The target was peptide-methionine (R)-S-oxide reductase from Maritalea: MSKTSNTQKSEQDWRRELGELEYHVLRQKGTERAFSHPYNDQQAQGQYVCKGCGAPLFSSTHKYESGSGWPSFFDEAPESAVELQVQRTFFARKLEIVCAACQSHIGHMFEDGPQPTGKRYCTNGTALSFVPQPEDD

The starting nanobody, numbered sequentially along the chain: QVQLQESGGGLVQPGGSLRLSCIASGRTLEIYILGWFRQVPGKERTFVSGINWLLGSTYYVNSVKGRFTISRDRAKNTVYLQMNSLKPEDTAVYYCAADLYLSSEDYWGQGTQVTVSS

All structures and binding outcomes here were computed, and none came from an assay.

The first candidate combined A98D, Y101L and L102K in CDR3. A98 grazed the target's F90 and F91, Y101 lay against its W70, F110 and R120, and L102 against its T31, W70 and H108. Predicted binding came out far weaker than for the starting design. No reliable pose emerged, though putting charges beside aromatic surfaces may have been costly.

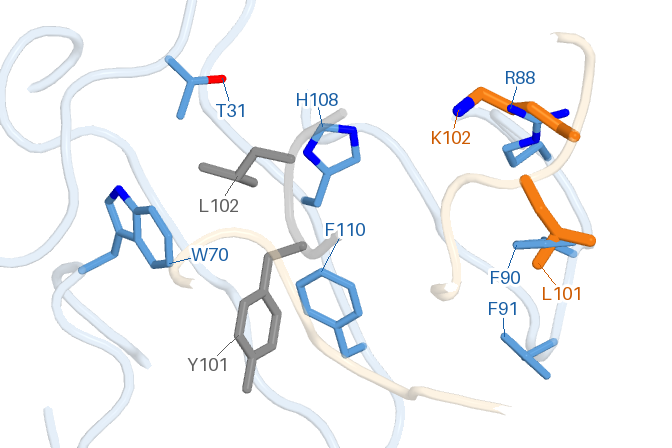
L102K and Y101L overlaid on the earlier pose near target W70, H108 and F110, with old side chains gray, new ones orange and target residues blue. Here and below, any dashes link polar atoms that lie close in one sampled model; a bond that most other predictions lack is treated as absent in the text.

Next came E30L and G35Y in CDR1. E30 formed a salt bridge with target R33 and touched W70, while G35 sat just within reach of target F91. The pair was expected to make binding much weaker. The complex could not be modelled confidently; perhaps tyrosine did not fit in the space left by glycine.

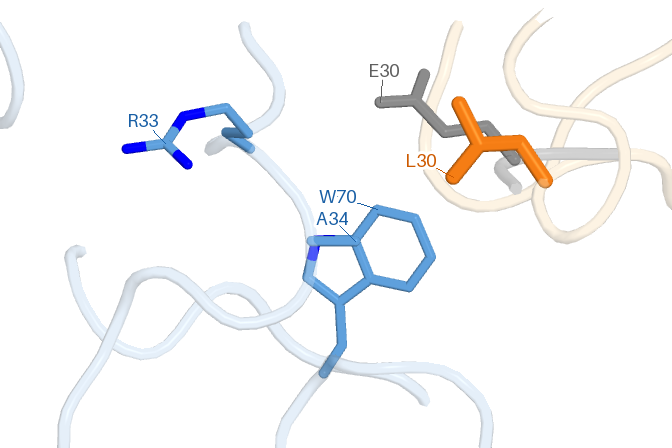
E30L beside target R33, A34 and W70.

L100D and D106R changed two CDR3 residues. L100 hydrogen-bonded to target K94 through the backbone, and D106 paired with target R88 and rested on F90. This variant sharply reduced predicted affinity. It had no dependable pose, but a positive charge facing R88 was a plausible liability.

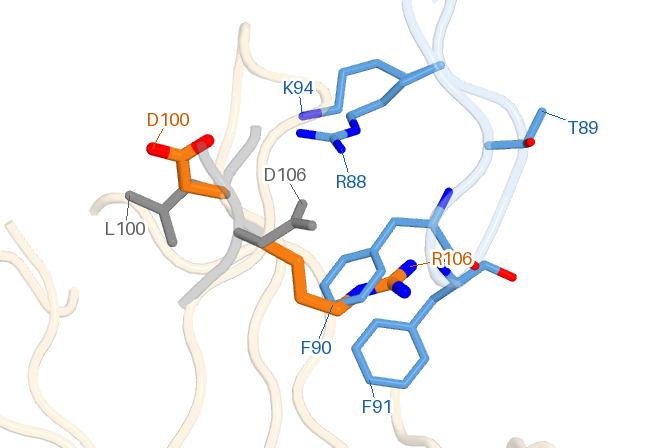
D106R and L100D overlaid on the earlier pose near target R88, F90 and K94.

E30D shortened the acid that reached target R33, and L102Q replaced the leucine against target T31, W70 and H108. With these mutations, the nanobody was predicted to bind more strongly, and it became the best design so far. D30 kept W70 but lost the salt bridge. Q102 still packed against T31 and W70, and added hydrogen bonds to T31, H108 and the C122 backbone. Glutamine probably satisfied polar groups that leucine could only cover, although its effect was not separated from that of E30D.

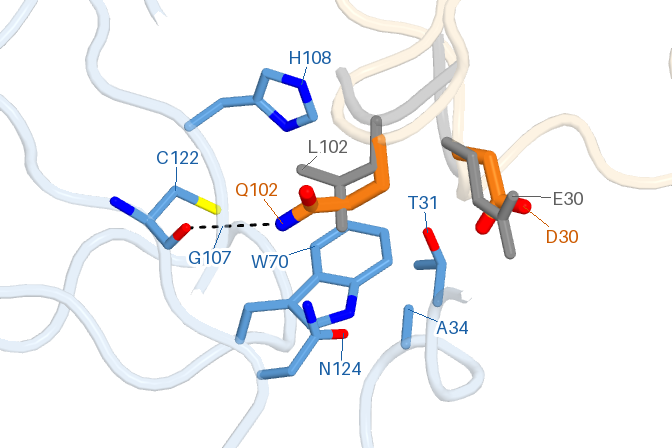
L102Q and E30D among target T31, W70, H108 and C122.

I33M, D99F and Q102R were then tried together. Binder I33 touched target F91, D99 lay on target F90 and F91 and paired with K94, and Q102 held its new hydrogen bonds. In the prediction, this candidate bound far less strongly than the best design so far. No trustworthy pose was found, though losing two polar anchors could have contributed.

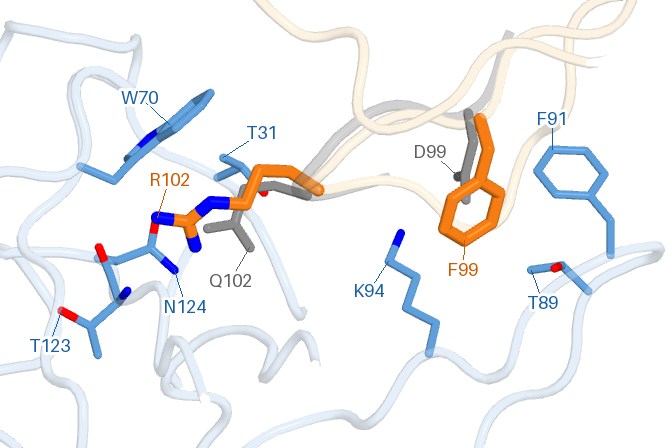
Q102R and D99F near target T31, W70, F91 and K94.

I33P and L100W replaced the isoleucine on target F91 and the leucine whose backbone met target K94. Once they were introduced, the modelled nanobody became a much weaker binder, with no settled pose. Proline may have distorted CDR1, or tryptophan may have crowded CDR3.

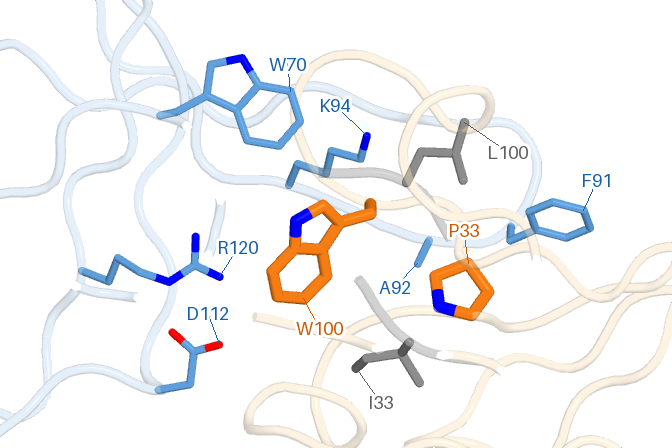
L100W and I33P near target F91, A92 and K94.

D99I and Q102N altered the aspartate by target F90, F91 and K94 and the glutamine bonded to target H108 and C122. Computed binding came out far weaker, and the pose was again uncertain. Isoleucine could not form a salt bridge, and asparagine may have been too short for glutamine's partners.

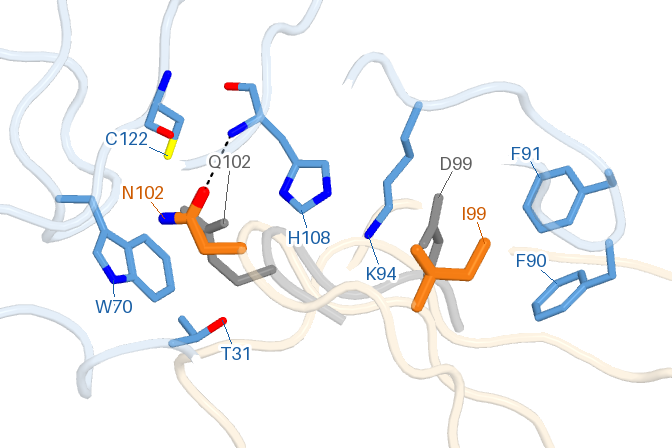
Q102N and D99I near target F91, K94, H108 and C122.

Another candidate carried L100Q, Y101E and Y107S, all in CDR3. L100 had its backbone bond to target K94, Y101 touched target S68, W70, F110, R120 and H108, and Y107 had no steady contact. These mutations were expected to tighten binding, and all three were carried forward. Q100 kept the backbone bond, and S107 likewise made no lasting contact. E101 still packed against W70 and F110 but now formed a salt bridge with R120. That charge pairing was the likeliest benefit, though it was not tested alone.

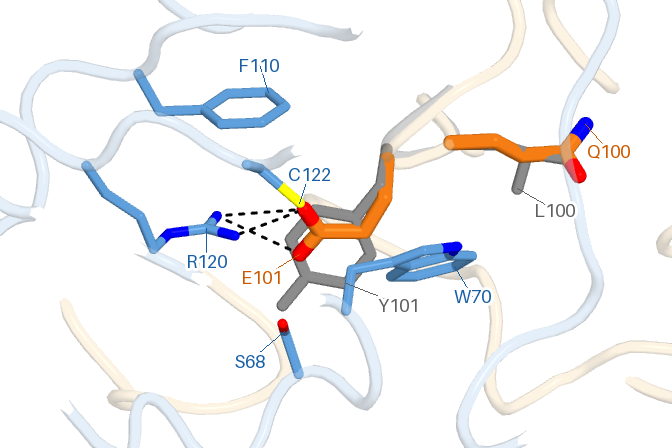
Y101E and L100Q near target W70, F110 and R120.

L29D and D106N followed. L29 in CDR1 rested on target F35, while D106 paired with target R88 and touched F90. The combination greatly reduced predicted affinity. D29 only brushed target A34, S68 and W70, and N106 kept F90 without the salt bridge. E101 also lost target W70, and Q102 its bond to C122, suggesting that the disturbance spread along CDR3.

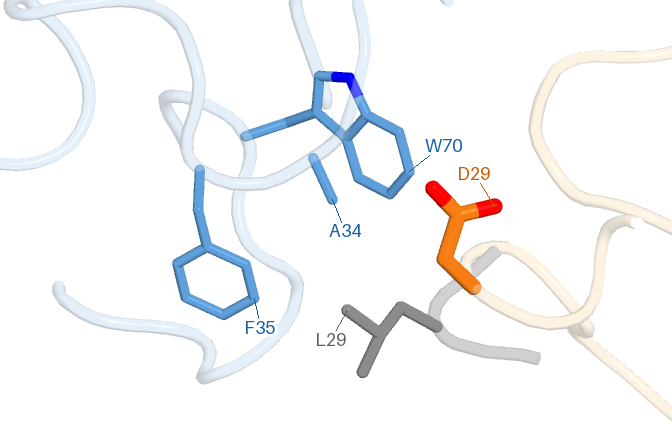
L29D near target A34, F35 and W70.

I33M was next paired with N52K in CDR2. I33 packed against target F91, and N52 hydrogen-bonded to target D112. Bearing both, the nanobody was predicted to bind far less strongly. M33 still reached F91, but K52 scarcely met D112, and E101 slipped off target F110. Despite its complementary charge, lysine may have been too long to replace the asparagine bond.

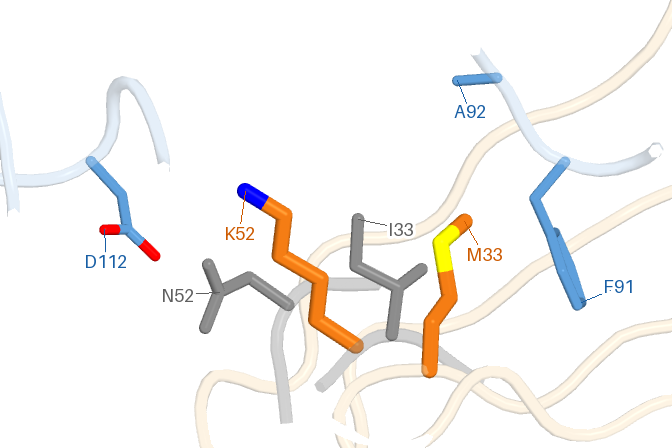
I33M and N52K near target F91, A92 and D112.

Y32L and Q100R changed the CDR1 tyrosine on target F110 and the glutamine with a backbone bond to target K94. This candidate bound much less strongly in the model. L32 touched K94 and F110, and R100 kept the backbone bond. D99 gained bonds to target T89 and F90, but CDR2 lost its hold on target G67 and D112, which may have outweighed them.

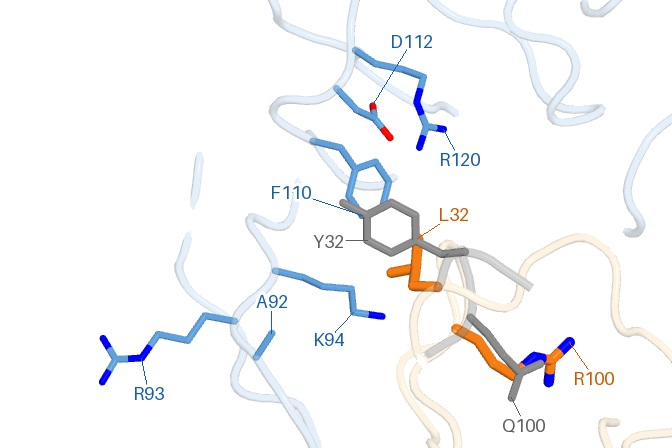
Y32L and Q100R near target K94, F110, D112 and R120.

D99S, Q100R and S103Y came together. D99 then paired with target R88 and K94 and lay on F90 and F91, while Q100 and S103 made backbone bonds to K94. The nanobody became a far weaker binder in the prediction. Both backbone bonds survived, and Y103 reached target T31 and W70, but S99 was left with only a faint contact to K94. Losing the grip on the phenylalanines probably hurt, as might placing arginine near target K94.

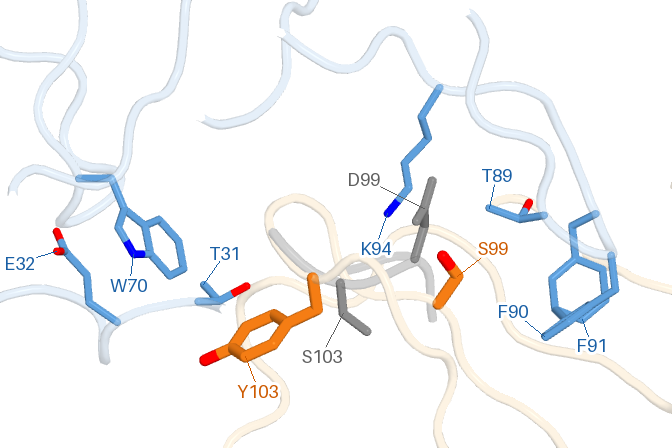
S103Y and D99S near target T31, W70, F90, F91 and K94.

L29D was then combined with S103G, replacing the leucine on target F35 and the serine with a backbone bond to target K94. Predicted binding came out stronger, making this the best design so far. D29 now formed a salt bridge with target R33 and hydrogen-bonded to the A34 backbone, while G103 kept the K94 bond. D99 and D106 lost their salt bridges, but D99 gained target T89 and a bond to the F90 backbone. Since L29D had fared badly alongside D106N, its value apparently depended on its partner; glycine may have let CDR3 settle differently.

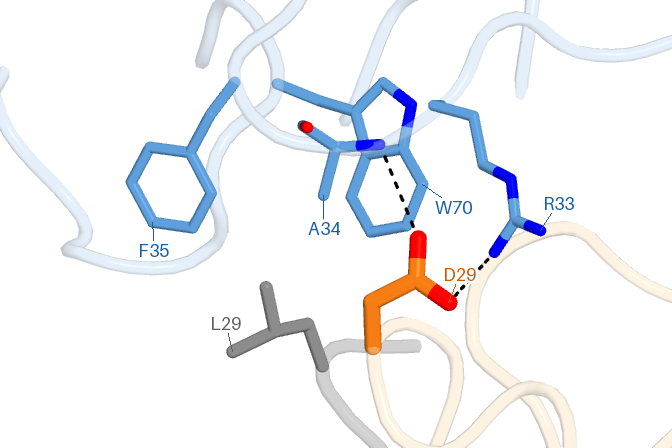
L29D near target R33, A34, F35 and W70.

Q100L and Q102N altered the glutamine at target K94 and the one bonded to target H108 and C122. They were expected to weaken binding. L100 kept the backbone bond, but N102 held only target T31, consistent with a side chain too short to span the site. D29 also lost its bonds to target R33 and A34.

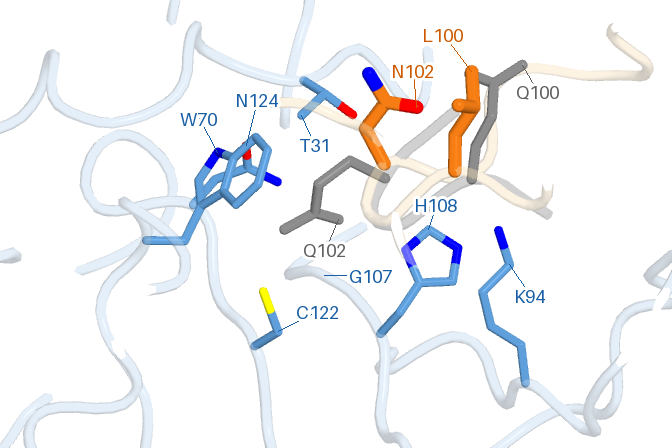
Q102N and Q100L near target T31, K94, H108 and C122.

Y32L, E101Y and Q102N replaced the tyrosine on target A92 and F110, the glutamate paired with target R120 and the glutamine reaching target H108 and C122. This variant cut predicted affinity steeply. There was no reliable pose to inspect, but giving up the salt bridge while shortening residue 102 was a plausible cause.

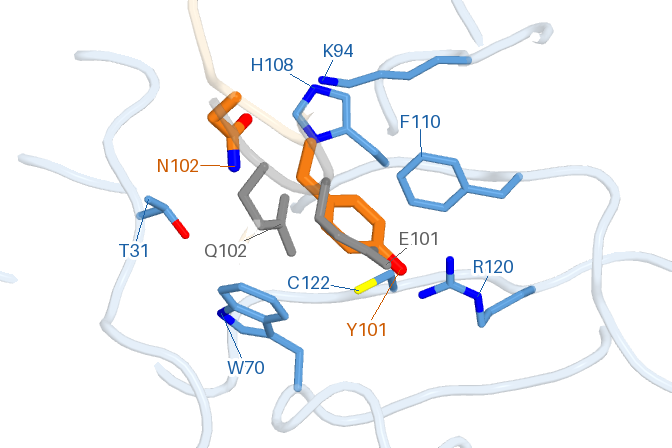
E101Y and Q102N overlaid on the earlier pose near target W70, H108, R120 and C122.

E101L and D106E changed the glutamate contacting target W70, F110 and R120, and the aspartate on target F90. With them, the nanobody was predicted to bind far less strongly. E106 kept F90, and L101 kept W70 and F110, but the R120 salt bridge and backbone bonds to target K94 and H108 disappeared, as did D29's pairing with R33. Hydrophobic packing alone seemed insufficient at 101.

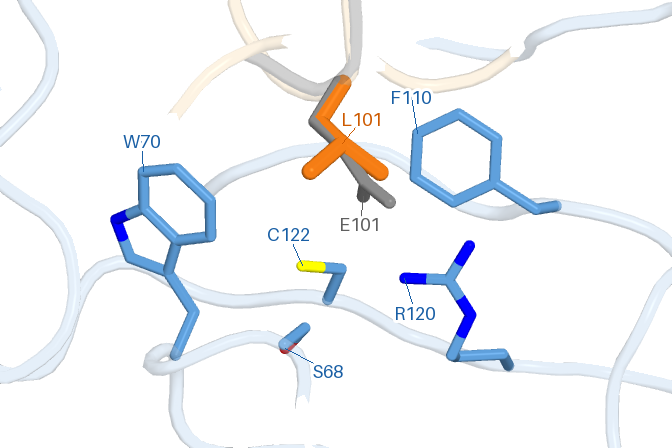
E101L near target W70, F110 and R120.

L54E and Q102Y replaced a CDR2 leucine against target G67 and S68 and the glutamine among target T31, W70, H108 and C122. Modelled binding was far weaker than for the best design so far, with no confident placement. A charge may have been unwelcome at 54, or a ring too bulky at 102.

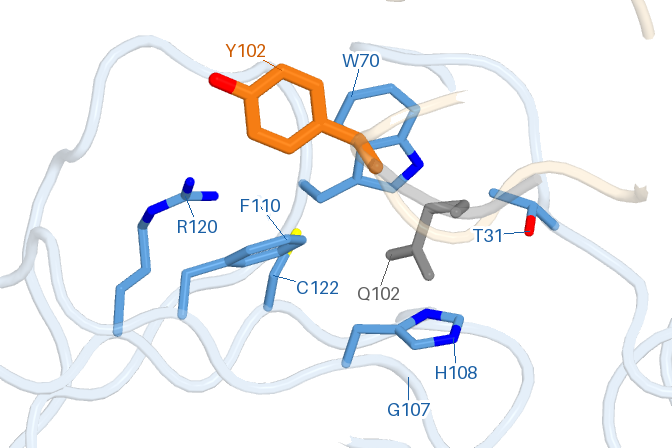
Q102Y near target T31, W70, H108 and C122.

The best design overall carried L29D, E30D, L100Q, Y101E, L102Q, S103G and Y107S. It had a confidently modelled interface and far better predicted binding than the start: QVQLQESGGGLVQPGGSLRLSCIASGRTDDIYILGWFRQVPGKERTFVSGINWLLGSTYYVNSVKGRFTISRDRAKNTVYLQMNSLKPEDTAVYYCAADQEQGSEDSWGQGTQVTVSS

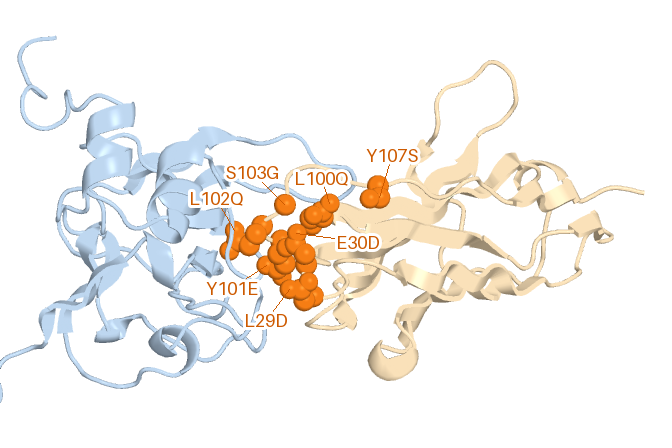
The final complex, with the target pale blue, the nanobody pale orange and the mutated side chains as orange spheres.

The predictions favored a CDR3 that combined packing with well-placed polar groups: glutamate at 101 to lie on target W70 and F110 while pairing with R120, and glutamine at 102 to reach target H108 and C122. Target F90 and F91 were cradled by binder I33, F37, F47, A97 and W108, together with aspartates at 99 and 106. Binder residues 100 and 103 held target K94 through the backbone, with glutamine and glycine preferred. Around the edge, the predictions favored keeping Y32 on target F110, N52 and L55 on target D112 and L54 on target G67 and S68. Aspartate at 29 suited target R33, though only in one of the two combinations tried.

They disfavored candidates that added lysine or arginine, replaced D99 or D106, or put a shorter or bulkier residue in place of Q102. Every mutation was made alongside others, so these preferences were inferred from combinations.